# Shaping a minibinder for a HEAT repeat protein

The starting design is a 91-residue minibinder that rests two of its helices against a helical surface of its target, a HEAT repeat domain-containing protein from Actinokineospora. Every structure here, and every gain or loss in binding, is computed rather than measured.

Target sequence: MDDKSRAELLGIVRRGEVVSATDALLCIVLNEPDNRWVEQVVLECLEAGKTEAVRQLAVTCVGHIVRLHGELVDSRLRRKLDEYAKDPTYAGLVEAARDDIEVYERRGPF

Starting binder: PSEEQIKEYILRDIKHVDKFVEEEAKEYAGLWEEVREEVLKLLEEGKTKEAVEYLDKIVSELTEKQIQFRMKLKYLLEWFKELEKYEKEQQ

In silico complex, binder last:
Amino acid sequence: MDDKSRAELLGIVRRGEVVSATDALLCIVLNEPDNRWVEQVVLECLEAGKTEAVRQLAVTCVGHIVRLHGELVDSRLRRKLDEYAKDPTYAGLVEAARDDIEVYERRGPF
Amino acid sequence: PSEEQIKEYILRDIKHVDKFVEEEAKEYAGLWEEVREEVLKLLEEGKTKEAVEYLDKIVSELTEKQIQFRMKLKYLLEWFKELEKYEKEQQ
């Protein structure tokens, strides 16, 4: 994505209107190739997302980052998953994300 | 991702919705049964464009009150859109 599109989508995510913010976060995760930037956006949502829906989507997105990129660069994402696992509202979503990580995380160049 | 990986993502996300409806959201059981059957049929028949159109309509009818279900169907929709790109490239 170009810089204008990234800034626009991030602004929508940060405003936190439930439908538009979740659609924007999903768009970022599925379409932005810079996985380090995507991880920072998802981490911000996990730490400071304004609504339960945005935080729930952010948990799911951790698994999808691994489906798409084969890794998690920022260790804080796994730590946030562990924290969310303790909350029943998120436990099923964390389980799904952990399953994606287990299946799709690369073990090396092969 | 490859075409086969995207199909795998679709099937995995269908299983995630199955679990969500069964454990947390039985009010969606009727709608999900209908959507699930149609999506799997269209996937098996290779009718990806039709699946995109079908899911787009269903998602457009869901509101903030159904946001968790909407997000799960939105993921399926976006994976079918990615799958559609591969079919167009082969034509």

On the binder's helix 1, Glu8, Tyr9, Arg12 and Asp13 meet a largely charged patch formed by the target's Arg67, Asp99, Asp100 and Tyr104. Helix 4 follows a greasier strip, from the target's Val18 and Val19 to its Leu26 and Leu30.

Each mutant is built on and compared with the template, meaning the best design so far. Residues belong to the binder unless identified as the target's.

## Helix 4 and the hydrophobic strip

Does I67M/K74T make a better or a worse binder?

Prediction: A far worse one. In the template, Ile67 nestles against the target's Val18, Val19 and Ala53, while Lys74 lies on target Leu26. The mutant cannot be placed reliably. Flexible methionine may fit less snugly than isoleucine, and threonine may lack lysine's reach.

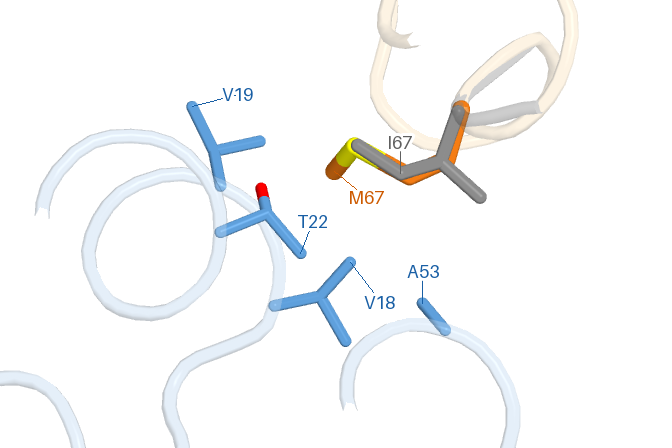
I67M is overlaid on the template's pose, with the old side chain gray, the new one orange, and target Val18, Val19, Thr22 and Ala53 blue. Throughout, dashed lines are the polar contacts of just the one model drawn; a bond that most other predictions lack is treated as absent in the text.

Is I67K/Q68E expected to strengthen or weaken binding?

Prediction: Weaken it greatly, leaving no dependable bound structure. Lysine would bring a charge into Ile67's nonpolar site, which is probably costly. Glutamate adds another where Gln68 rests against target Gln56.

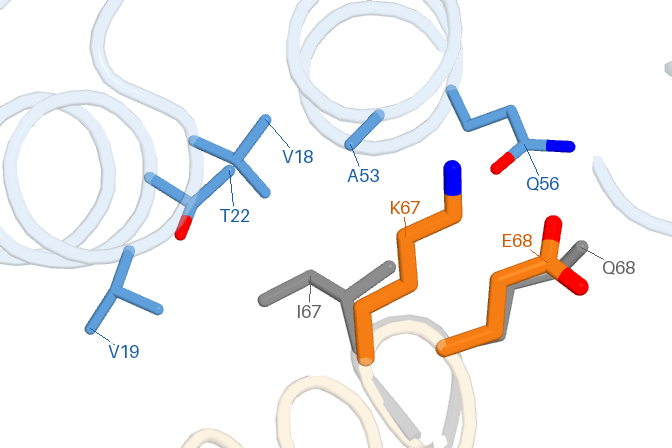
I67K/Q68E is overlaid on the template's pose beside target Val18, Val19, Ala53 and Gln56.

Does R70D/E78L hurt binding?

Prediction: Yes, badly, and its position on the target becomes uncertain. Arg70 forms a salt bridge with target Asp23, which an aspartate would likely repel. Leucine seems a milder change, since Glu78 already leans on the target's Leu26 and Leu30.

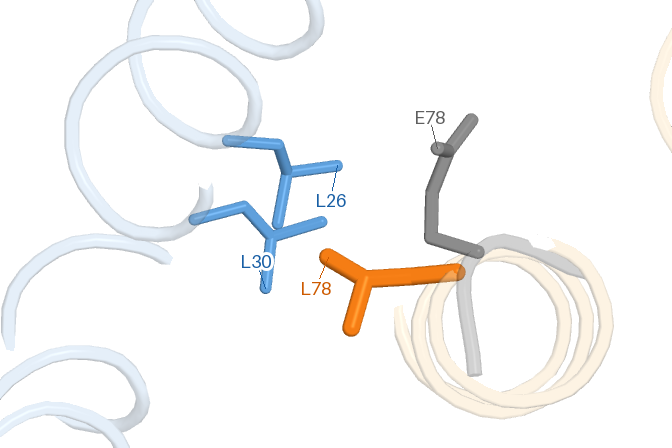
E78L is shown with target Leu26 and Leu30.

## Helix 1 and the target's Arg67

Is the binder better or worse with Y9D/E82D?

Prediction: Much worse. Tyr9 lies against the target's Arg67 and Tyr104. Asp9 hydrogen-bonds to both and pairs with target Arg107, but the ring's packing is gone, and Glu8 loses target Tyr104. Position 82 only grazes the target either way, suggesting that the new polar contacts cannot replace the ring.

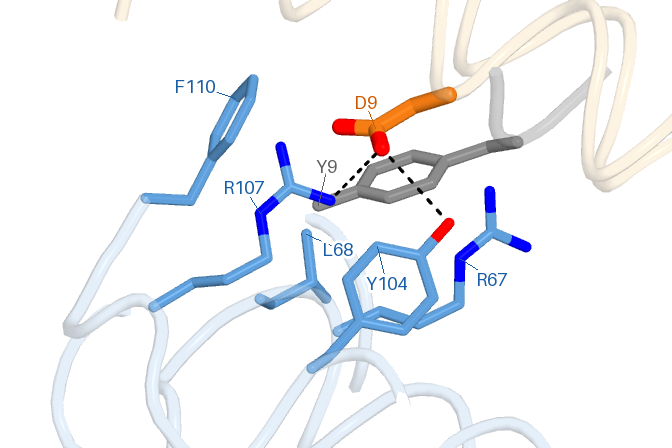
Y9D is shown with target Arg67, Tyr104 and Arg107.

Should P1V/D13M tighten or loosen binding?

Prediction: Loosen it sharply. Pro1 touches target Leu68 and Asp13 pairs with target Arg67, whereas neither replacement holds a lasting contact. Glu8 and Tyr9 also lose their hydrogen bonds to the target, so the disturbance appears to spread along helix 1.

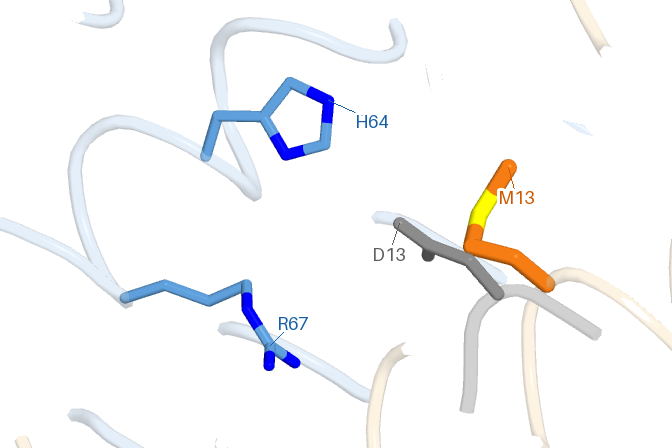
D13M is shown with target His64 and Arg67.

## Around the target's Val18 and Leu26

Does binding suffer with E64K/E78P?

Prediction: Yes, severely. Lys64 gives up Glu64's contact with target Val18. Pro78 still touches the target's Leu26 and Leu30, but proline tends to distort helices. That may be why Ile67 and Tyr75 lose some packing, even as Lys74 gains a salt bridge to target Asp23.

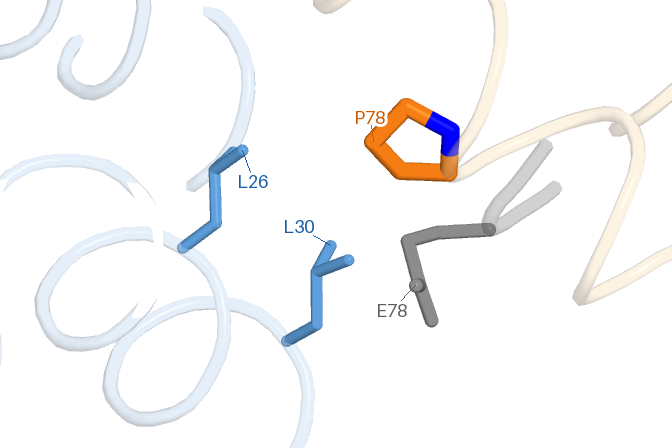
E78P is shown with target Leu26 and Leu30.

Does I67V/E78L improve or worsen the binder?

Prediction: It worsens it. Valine, one carbon smaller than isoleucine, keeps target Val18 but no longer reaches the target's Val19 or Ala53. Leu78 preserves the glutamate's contacts, making the shortened side chain at 67 the likelier cause.

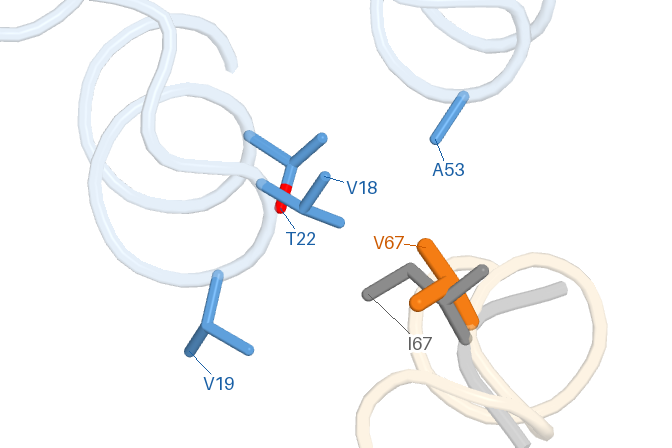
I67V is shown with target Val18, Val19 and Ala53.

Is E8Y/I67F predicted to bind more strongly or more weakly?

Prediction: Far more weakly, with no trustworthy placement. Tyrosine replaces a glutamate that hydrogen-bonds to target Tyr104, and phenylalanine's rigid ring may be too bulky for Ile67's site.

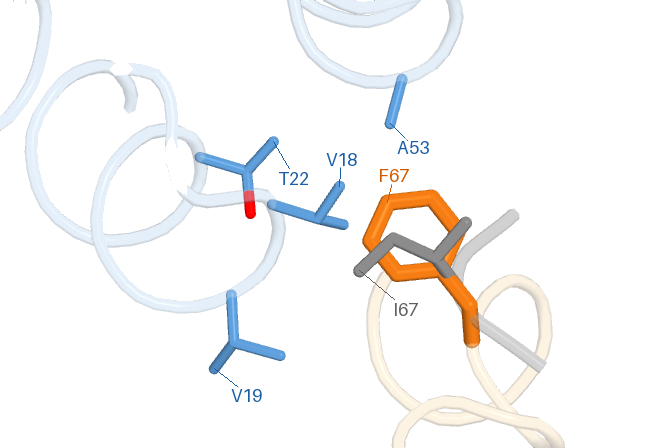
I67F is shown with target Val18, Val19 and Ala53.

Would E64Y/I67T harm binding?

Prediction: Yes, greatly. Both original residues touch target Val18, and the mutant has no reliable bound arrangement. Threonine branches like isoleucine but is smaller and polar, probably a poor match here, though the tyrosine could also contribute.

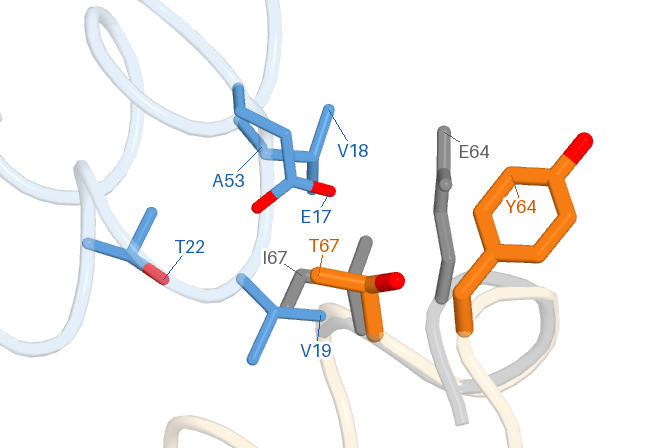
E64Y/I67T is overlaid on the template's pose beside target Glu17, Val18, Val19 and Ala53.

## Helix 1 and the charged patch

Does E8D/Y9L give a better or a worse binder?

Prediction: A worse one. Asp8 keeps the hydrogen bond to target Tyr104 but stops packing against it. Leu9 retains Tyr9's packing partners and adds target Phe110, yet loses the hydrogen bond to target Arg67's backbone. Each position may work best when it supplies both kinds of contact.

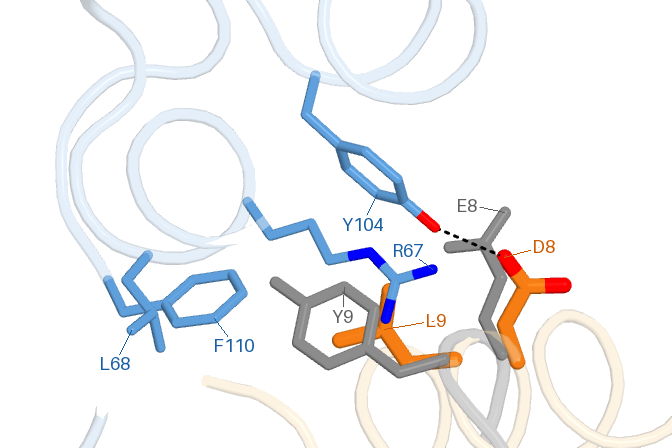
E8D/Y9L is shown with target Arg67, Tyr104 and Phe110.

Will H16R/Q68R strengthen or weaken binding?

Prediction: Strengthen it, and this mutant becomes the template. His16 simply rests on target Ala96. Arg16 keeps that contact, hydrogen-bonds to the same residue's backbone and forms salt bridges with the target's Asp99 and Asp100, apparently outweighing repulsion from target Arg67.

Arg68 only brushes target Gln56, where Gln68 packed, so Arg16 looks the likelier contributor, although neither is tested alone. Elsewhere, Lys74 pairs with target Asp23 and Tyr75 hydrogen-bonds to target Thr60.

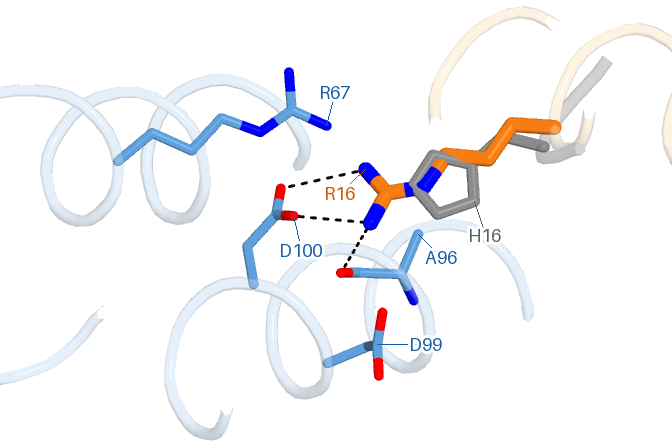
H16R is shown with target Arg67, Ala96, Asp99 and Asp100.

Does Y9R/E64R set binding back?

Prediction: Yes, a long way, and no convincing complex emerges. Arg9 would replace Tyr9's ring with a positive charge beside target Arg67, a plausible source of repulsion. Arg64 might complement target Glu17 better than Glu64 does, but any such benefit fails to show.

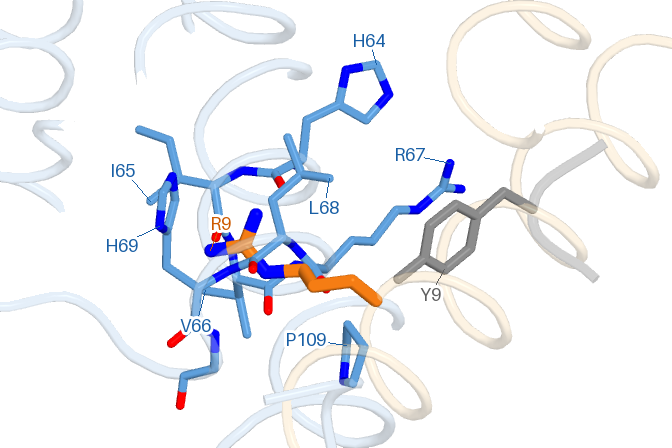
Y9R is overlaid on the template's pose beside target His64, Arg67 and Leu68.

## Along helix 4, from the target's Glu17 to its Asn31

Is R70Q/E82Q a better or a worse binder?

Prediction: A worse one. Neutral Gln70 loses the salt bridge to target Asp23 and finds no stable substitute. Gln82 hydrogen-bonds to target Asn31, which Glu82 only skims, but that seems too little to compensate.

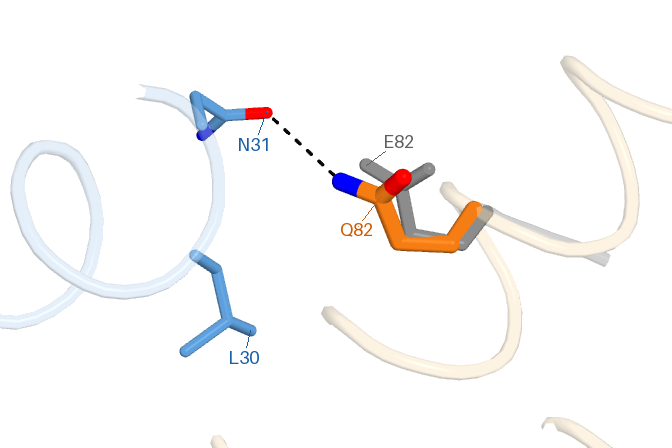
E82Q is shown with target Leu30 and Asn31.

Should E64F/R70L raise or lower affinity?

Prediction: Lower it steeply, leaving the binding mode unresolved. Phenylalanine removes Glu64's like-charge encounter with target Glu17, but leucine cannot pair with target Asp23 as Arg70 does, which may matter more.

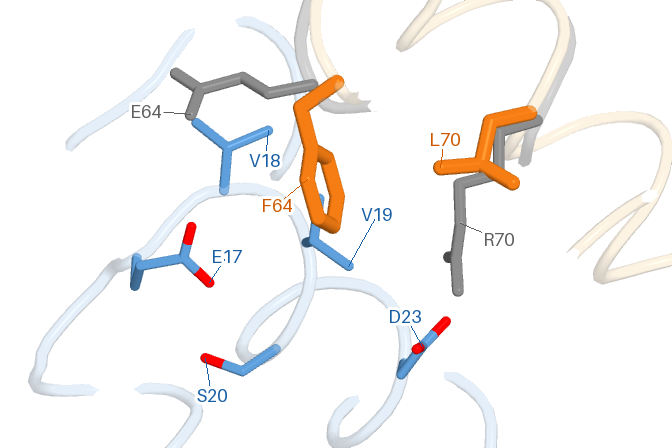
E64F/R70L is overlaid on the template's pose beside target Glu17, Val18 and Asp23.

Does R70V/K72Y hurt binding?

Prediction: Yes, heavily, again without a credible placement. Valine cannot make Arg70's salt bridge and is a poor helix former. Lys72 has only glancing contact with target Leu93, so position 70 is the stronger suspect.

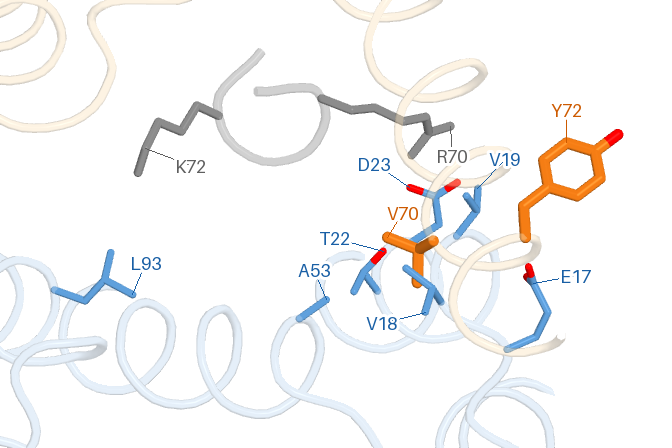
R70V/K72Y is overlaid on the template's pose beside target Val19, Asp23 and Leu93.

Does Q5E/E64L leave the binder better or worse?

Prediction: Worse. Glu5 loses Gln5's faint contact with the target's Arg107 and Gly108, while Leu64 keeps Glu64's packing against target Val18. These local changes explain little. The cost may lie elsewhere, as Ile67 loses target Ala53 and Lys74 loses its salt bridge.

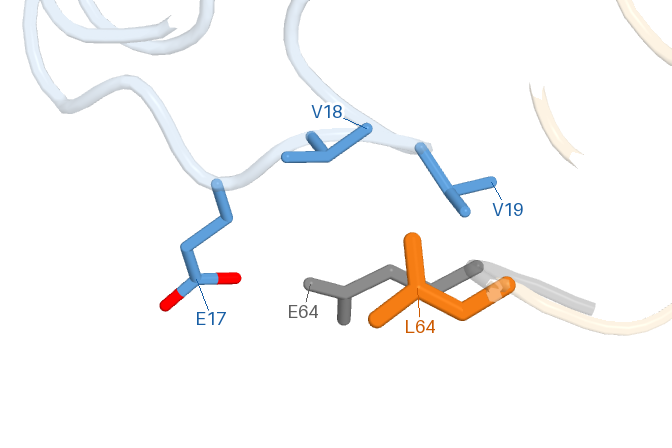
E64L is shown with target Glu17, Val18 and Val19.

Is Y75I/E82Q expected to strengthen or weaken binding?

Prediction: Strengthen it, and both mutations are kept. Ile75 retains Tyr75's contacts with the target's Leu26 and His64 but gives up its Leu57 and Thr60. Gln82 turns Glu82's marginal contacts into hydrogen bonds with target Asn31 and the backbone of target Leu30. Glutamine's amide can donate hydrogen bonds where glutamate cannot, which may help. The contacts do not reveal whether Ile75 helps or is merely tolerated.

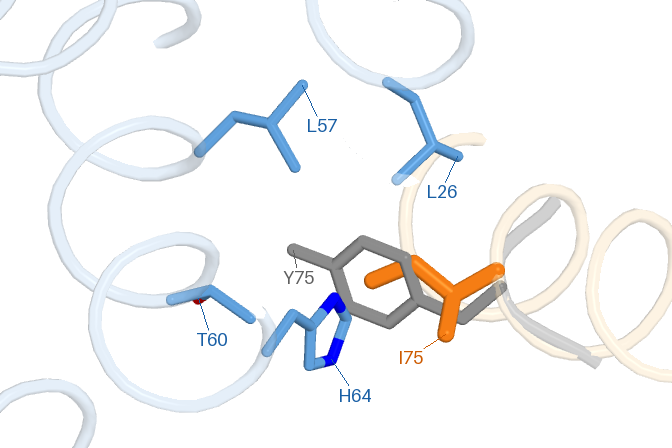
Y75I is shown with target Leu26, Leu57, Thr60 and His64.

## The whole interface

The best design carries H16R/Q68R/Y75I/E82Q. It is predicted to be a far better binder than the starting design, and its interface is modelled with confidence.

Final binder: PSEEQIKEYILRDIKRVDKFVEEEAKEYAGLWEEVREEVLKLLEEGKTKEAVEYLDKIVSELTEKQIRFRMKLKILLEWFKQLEKYEKEQQ

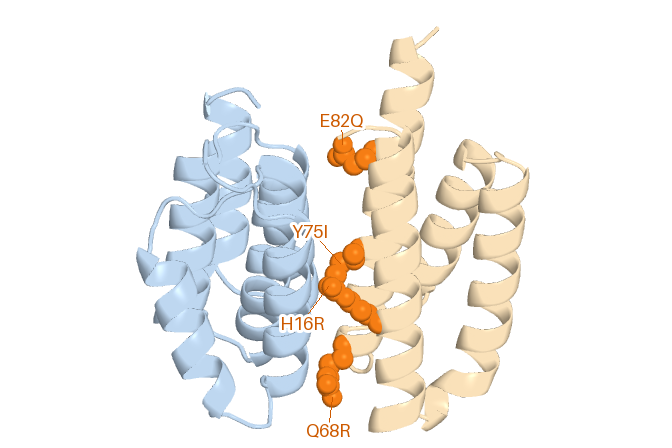
The final complex shows the target in pale blue and the binder in pale orange, with the mutated side chains as orange spheres.

Because the mutations come in pairs, preferences at single positions are inferences. On helix 1, the predictions favor long, positive side chains at 12 and 16 facing the target's Asp99 and Asp100, and an acid at 13 facing its Arg67. They also favor Glu8 and Tyr9, which combine packing with hydrogen bonding.

On helix 4, they favor isoleucine at 67 for the target's valine patch, arginine at 70 for its Asp23, and a glutamine amide at 82 for its Leu30 and Asn31. Met71, Ile75 and Trp79 supply hydrophobic packing in between, though positions 71 and 79 are never varied.

The predictions argue against reshaping Ile67 or making it polar, removing the charge at 13 or 70, putting a charge at 9, or placing proline within helix 4. Every mutant that replaces Glu64 also fares worse, so a nearby like charge on the target is not enough reason to change a residue.